User: The target is holo-[acyl-carrier-protein] synthase from Oceanospirillaceae.

Target sequence: MVDRPVPGCTAPGFSVAGGETLLTAAGVGTDLLAVGRIKEAYERHSERLVKRLLTPAEQQAFSQHPDPINYLAKAFSAKEALAKALGTGIASGVSFQDFSIQRDRVGKPLVHVSGRAEEIMRSVDERAQLLLSLSDDDGWIQAFSVLALVPDASSN

Starting minibinder: EEEEEEEREERADDPYFRFLGVFWSRYPGLPSEMVRRVMDAMEEQARELVRAGELDDDEIIRTLLRRAEAMIQ

Backbone model:
């Protein structure tokens, strides 16, 4: 189980010899964010921030989350890192709404990409994936993302 | 008039929050008081730039970044 790709992180039916494959990193992005900045922004802007930052599905999770400020901070930092991994940042038509971060049953982040961000990702490679890792400690969030090119097993 | 003001404020949210993302990412260690001053000033300037109607959102974000960086130098 642990030696398999996380559900939703790879194409259906994809398989690798021994649970390994050669991945090419076409981009990397990181972001470091003090949670207090999100707290301040939320105190000032409230629903306006949430509406712009989070997709409708994420807004529903936010409203039920036991630590909503931490949820916002992770979403913000994650989307900055994802957009950096694409090479654009949140710019050139790429918006916060282009990324929806969900969790699988074990709590690992899954990224759904849409809109302009998806167009850019597919222009790099049809099989490109955005991978995401999040950490938080002592009021800081770190997000790390890789735009990974996954070779087609049949195209060698 | 009141509806027009609310519409302009909503239109300014997108470039403003995108600006915040870039700014915070570039300057994660800025003191909180400086960050608060930048946020106050740049929110107002985002509204003014949208009201003027002369720049697209990417140009507004670049303008806000230039001005914010001048404030912290």
């Amino acid at each position: 189980m642990v030696d398999r790709p996380v559900p939703g992180c790879t194409a259906p039916g994809f398989s690798v010899a021994g649970g390994e494959t050669l991945l090419t990193a076409a981009g990397v992005g990181t972001d470091l964010l003090a949670v207090g900045r999100i707290k301040e922004a939320y105190e000032r802007h409230s629903e306006r921030l949430v509406k712009r930052l989070l997709t409708p599905a994420e807004q529903q999770a936010f409203s039920q989350h036991p630590d909503p400020i931490n949820y916002l901070a992770k979403a913000f930092s994650a989307k900055e890192a994802l957009a950096k991994a694409l090479g654009t940042g949140i710019a050139s038509g790429v918006s916060f709404q282009d990324f929806s971060i969900q969790r699988d049953r074990v709590g690992k982040p899954l990224v759904h990409v849409s809109g302009r961000a998806e167009e850019i990702m597919r222009s790099v490679d049809e099989r490109a994936q955005l991978l995401l890792s999040l950490s938080d400690d002592d009021g800081w969030i770190q997000a790390f993302s890789v735009l990974a090119l996954v070779p087609d097993a049949s195209s060698n | 008039e009141e509806e027009e003001e609310e519409e302009r404020e909503e239109r300014a949210d997108d470039p403003y929050f995108r600006f915040l993302g870039v700014f915070w990412s570039r300057y994660p260690g800025l003191p909180s008081e400086m960050v608060r001053r930048v946020m106050d000033a740049m929110e107002e300037q985002a509204r003014e730039l949208v009201r003027a109607g002369e720049l697209d959102d990417d140009e507004i974000i670049r303008t806000l970044l230039r001005r914010a960086e001048a404030m912290i130098q």

Every structure and binding outcome here comes from prediction, not measurement.

What does Trp24→Phe do in the binder's first helix?

Advisor: It is predicted to destabilize the complex. Trp24 lies against target Leu33, Arg37, Ile38, Ala41 and Phe76. The smaller ring misses Ala41, and the binder backbone at positions 24 and 27 stops hydrogen bonding to Arg37. New contacts elsewhere apparently cannot compensate.

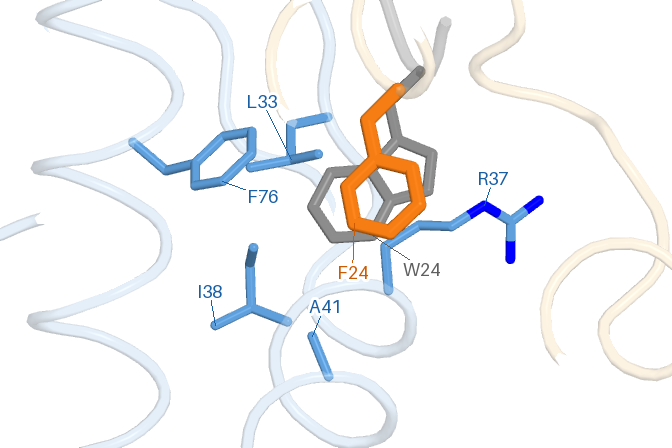
Trp24→Phe, with the old side chain gray, the new one orange, and target Leu33, Arg37, Ile38, Ala41 and Phe76 blue. Each close-up shows one of several predicted models, with close polar atoms joined by dashes; the description keeps to bonds found in a majority of the models.

User: What about Arg18→Met in the same helix?

Advisor: The ranking is essentially unchanged, so the starting design remains the parent. Methionine keeps arginine's contact with target Ile90 and adds Ser95, suggesting that a long uncharged chain serves about equally well.

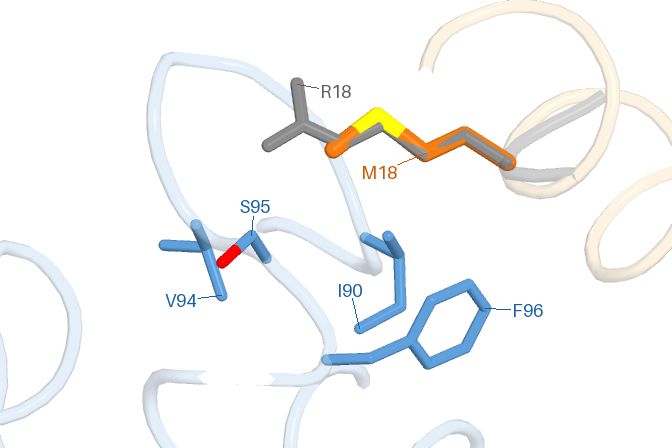
Arg18→Met beside target Ile90, Val94, Ser95 and Phe96.

User: And its neighbor, Phe17→His?

Advisor: That variant ranks far lower. Phe17 nestles among target His45, Arg48, Leu49 and Arg52. With histidine, the binder cannot be placed reliably. A smaller, more polar ring may be a poor match for the leucine and the arginines' hydrocarbon stems.

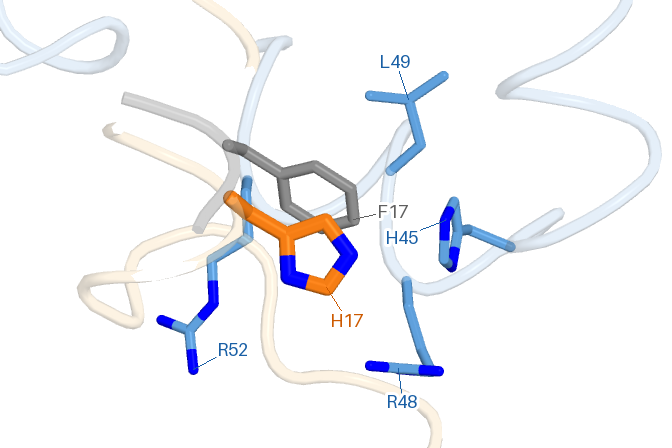
Phe17→His overlaid on the parent's pose, with target His45, Arg48, Leu49 and Arg52.

User: How does Phe17→Arg/Arg18→Ala fare?

Advisor: It comes out far behind in the prediction, with no dependable binding pose. Arginine would bring positive charge near target Arg48 and Arg52, while alanine shortens the chain that reached target Ile90. Either mutation could be responsible.

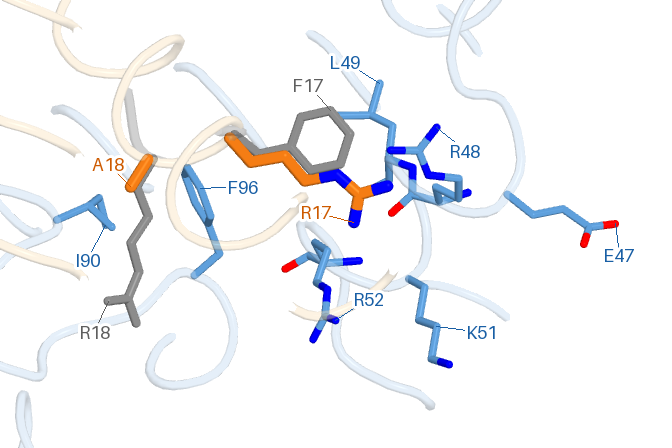
Phe17→Arg/Arg18→Ala overlaid on the parent's pose, near target Arg48, Leu49, Arg52 and Ile90.

User: What about Phe17→Tyr/Asp58→Asn, in the first and third helices?

Advisor: The pair is predicted to destabilize the complex greatly, leaving its arrangement uncertain. Tyrosine's hydroxyl may be hard to accommodate, and neutralizing Asp58 could weaken its hydrogen bond to the backbone of target Ser92. These effects cannot be separated.

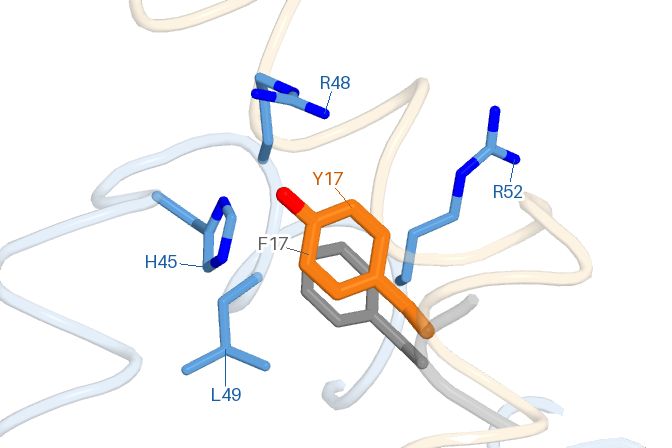
Phe17→Tyr superimposed on the parent's pose, with target His45, Arg48, Leu49 and Arg52.

User: And Gly21→Ala/Glu43→Pro, in the first and second helices?

Advisor: This variant ranks higher and becomes the parent. Gly21 only grazes target Phe76 and Glu80, whereas alanine's methyl rests against Phe76. Proline keeps Glu43's contact with target His45 but gives up its salt bridge to Arg48. Binder Val35 also gains contact with target Arg37. Alanine plausibly fills a gap and steadies its helix, while proline usually strains helices, but neither mutation is tested alone.

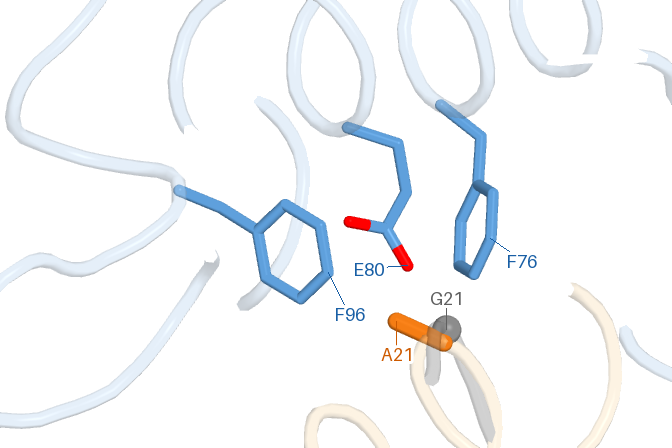
Gly21→Ala beside target Phe76, Glu80 and Phe96.

User: What does Trp24→Phe/Arg36→Asn do to this parent?

Advisor: It ranks far lower, and no reliable pose emerges. The mutations shrink the ring beside target Ile38 and Phe76 and remove the second-helix arginine that forms a salt bridge with target Glu40. Both packing and charge pairing may suffer.

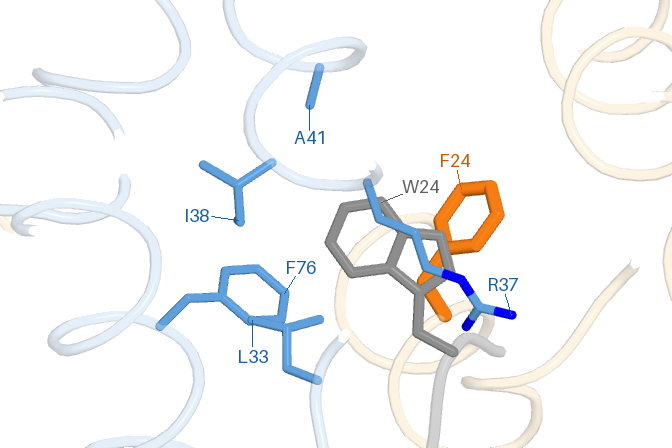
Trp24→Phe from the paired variant, overlaid on the parent's pose near target Leu33, Arg37, Ile38 and Phe76.

User: And Trp24→Phe alone on this parent?

Advisor: It too comes out far behind in the prediction, without a trustworthy pose. A large drop therefore occurs even with binder Arg36 intact. Tryptophan's broader ring probably fills this hydrophobic patch better, though the contacts don't explain why the penalty exceeds that in the starting design.

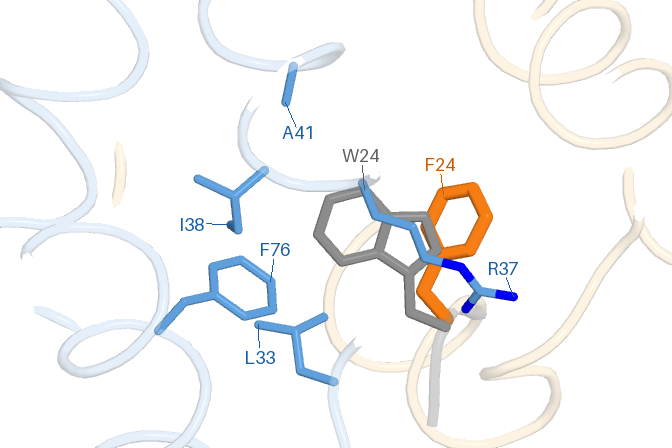
Trp24→Phe overlaid on the parent's pose, among target Leu33, Arg37, Ile38, Ala41 and Phe76.

User: What about Trp24→Tyr/Pro28→Glu, reaching into the loop after the first helix?

Advisor: Strong destabilization is predicted, with the binder's placement unresolved. Tyrosine offers a smaller ring and a polar tip to tryptophan's greasy site. Glutamate may loosen the loop where Pro28's backbone hydrogen bonds to target Arg37. Neither can be singled out.

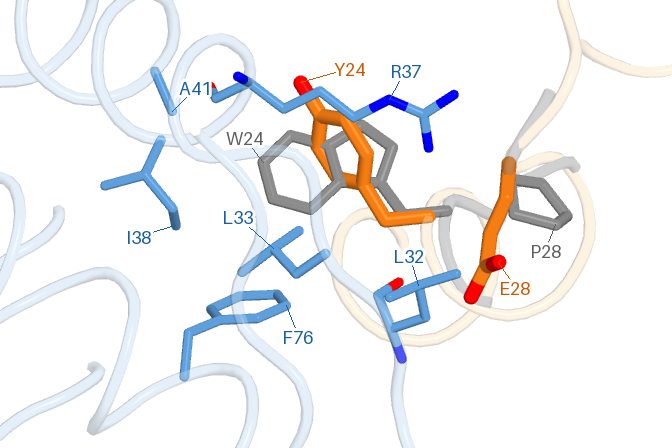
Trp24→Tyr/Pro28→Glu superimposed on the parent's pose, near target Leu32, Leu33, Arg37 and Phe76.

User: How does Pro15→Val fare in the first helix?

Advisor: It comes out ahead in the prediction and is carried forward. Neither residue touches the target consistently. Elsewhere, binder Glu10 gains a salt bridge to target Lys51, while binder Glu9 loses a backbone hydrogen bond to target Arg48. The benefit may be indirect, since replacing proline restores a backbone NH for helical hydrogen bonding.

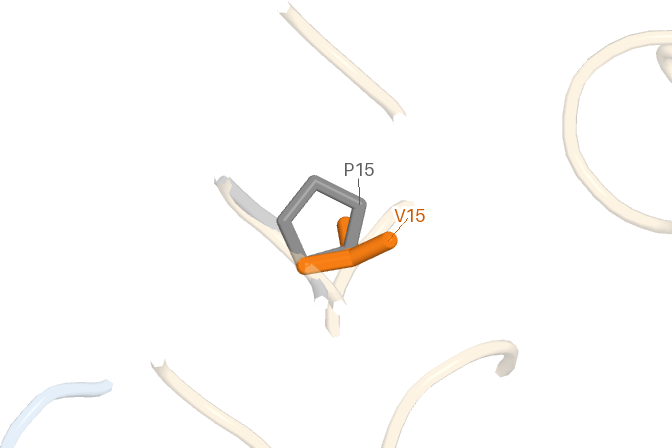
Pro15→Val, with no target residue near enough to show.

User: And the adjacent Asp14→Leu?

Advisor: This mutation is predicted to destabilize the complex substantially. Leucine touches target Arg52 but cannot reproduce aspartate's salt bridge to it. Although binder Asp13 now pairs with that arginine, the backbone hydrogen bonds from binder Trp24 and Tyr27 to target Arg37 disappear. A negative charge at position 14 may help align the whole helix.

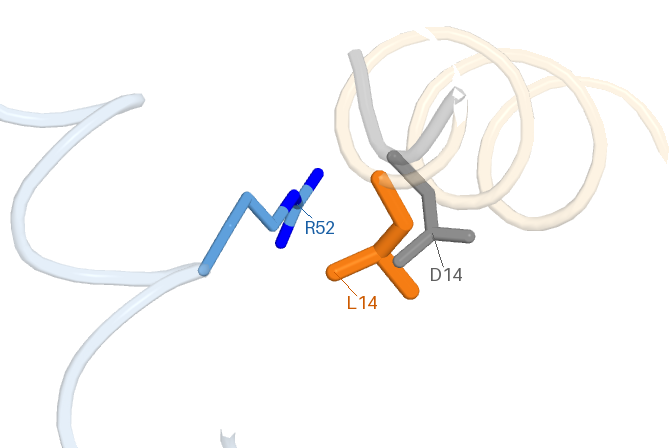
Asp14→Leu beside target Arg52.

User: What happens with Pro28→Asp/Gly29→Asp in the loop?

Advisor: The variant ranks far lower. Position 28 loses its backbone hydrogen bond to target Arg37, position 29 loses its faint contact there, and binder Val35 also disengages from that arginine. Neither aspartate forms a salt bridge with it, suggesting that loop shape matters more than simply supplying opposite charge.

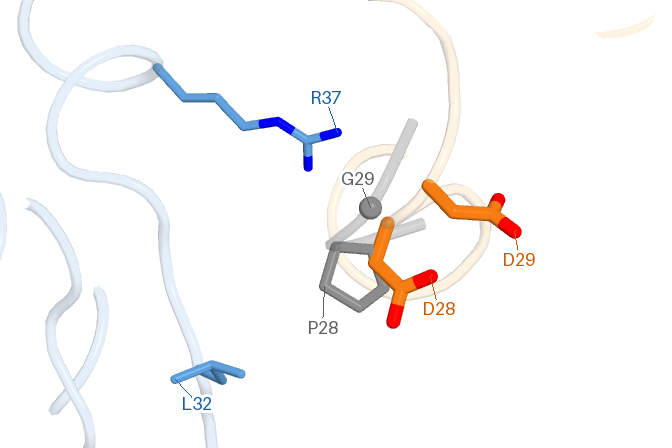
Pro28→Asp/Gly29→Asp near target Leu32 and Arg37.

User: What about Phe17→Val in the first helix?

Advisor: It comes out behind in the prediction. Valine keeps contact with target Arg52 and picks up Leu53 and Phe96, but leaves His45, Arg48 and Leu49. Hydrophobicity alone seems insufficient without the ring's reach.

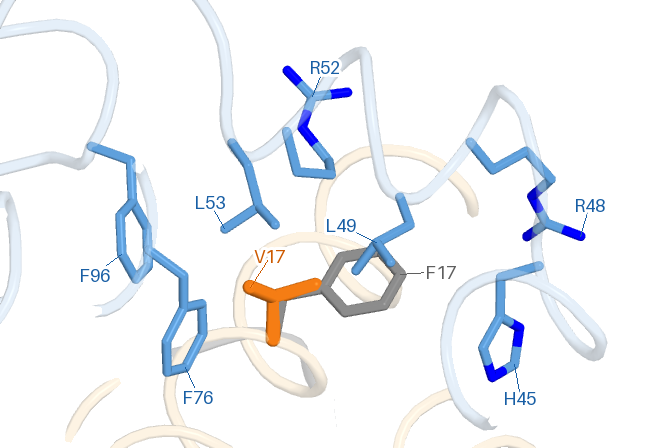
Phe17→Val among target His45, Arg48, Leu49, Arg52, Leu53 and Phe96.

User: And Gly29→Phe in the loop?

Advisor: It is predicted to stabilize the complex and joins the parent. Glycine merely brushes target Arg37, whereas phenylalanine lies against Leu32 and Trp140 on the target's strands. Covering this hydrophobic surface probably outweighs the contact lost between binder Trp24 and target Ala41.

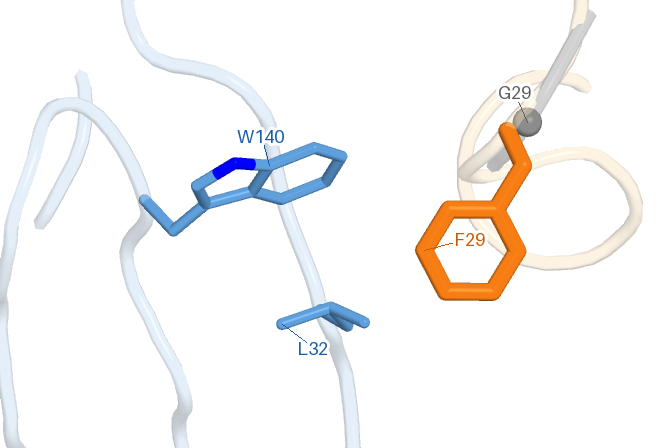
Gly29→Phe beside target Leu32 and Trp140.

User: How does Phe17→Ile/Phe29→Val compare?

Advisor: It falls far behind in the prediction. Isoleucine retains target Leu49 and Arg52 and adds Phe96, but misses His45 and Arg48. Valine no longer reaches target Leu32 or Trp140, and binder Asp58 loses its hydrogen bond to target Ser92. Each missing ring may contribute.

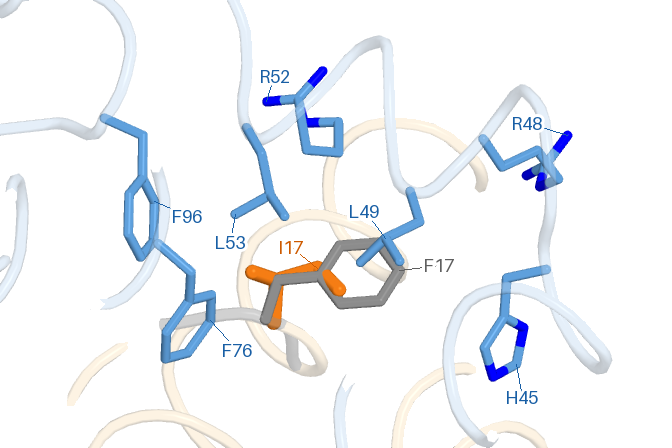
Phe17→Ile among target His45, Arg48, Leu49, Arg52 and Phe96.

User: What does Arg47→Glu do in the second helix?

Advisor: It ranks about level with the parent and is not kept. The mutation removes a positive charge near target Arg48, but glutamate hardly reaches that residue and forms no salt bridge. Charge seems to matter little at this position.

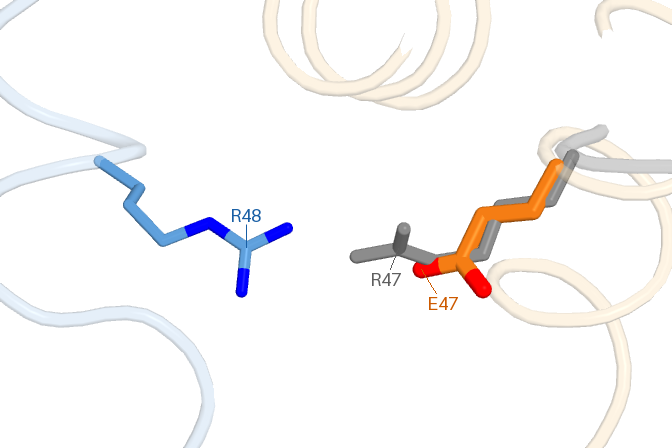
Arg47→Glu near target Arg48.

User: And Phe29→Val by itself?

Advisor: The variant ranks lower. Valine gives up target Leu32 and Trp140 and only skims Arg37, while binder Ala21 loses contact with target Phe96. The short side chain probably cannot span the gap to the strands. The drop is smaller than with Phe17→Ile/Phe29→Val, implying that isoleucine adds its own penalty there.

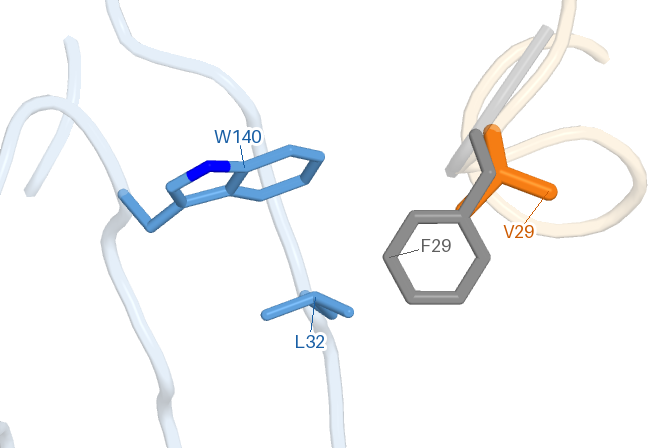
Phe29→Val beside target Leu32 and Trp140.

User: Which design is best overall, and what does this target want from a binder?

Advisor: The best carries Pro15→Val/Gly21→Ala/Gly29→Phe/Glu43→Pro. It ranks far higher than the start and has a confidently predicted interface.

Final sequence: EEEEEEEREERADDVYFRFLAVFWSRYPFLPSEMVRRVMDAMPEQARELVRAGELDDDEIIRTLLRRAEAMIQ

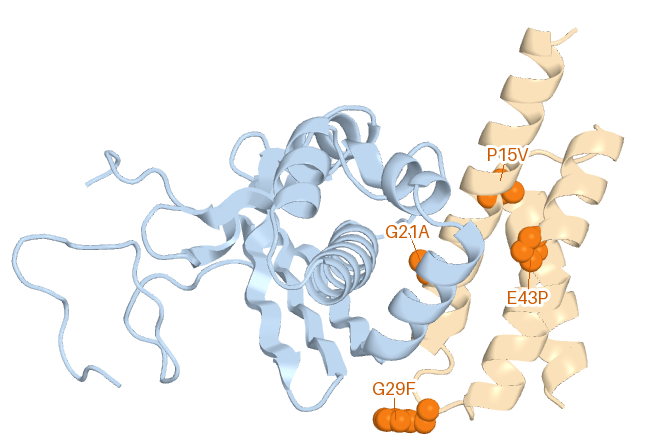
The final complex, with the target pale blue, the binder pale orange and side chains changed from the start as orange spheres.

The predictions favor aromatic anchors along the binder's first helix and the following loop: Phe17 against target His45, Arg48, Leu49 and Arg52; Trp24 against target Leu33, Arg37, Ile38 and Phe76; and Phe29 against target Leu32 and Trp140.

Around these, they favor an acidic residue at binder position 14 for target Arg52, a loop backbone that hydrogen bonds to target Arg37, and valine over proline at position 15. Binder Ala21 and Pro43 are supported only as a pair. The modelled interface also retains hydrogen bonds from binder Ser25 to target Asp31 and Lys84, and salt bridges from binder Arg36 and Asp40 to target Glu40 and Arg44, respectively, though no variant isolates their value.

Methionine at binder position 18 and glutamate at 47 are tolerated. The predictions disfavor shrinking the aromatic anchors, putting polar or charged groups at 17, trading the charge at 14 for leucine, and placing aspartates together at 28 and 29.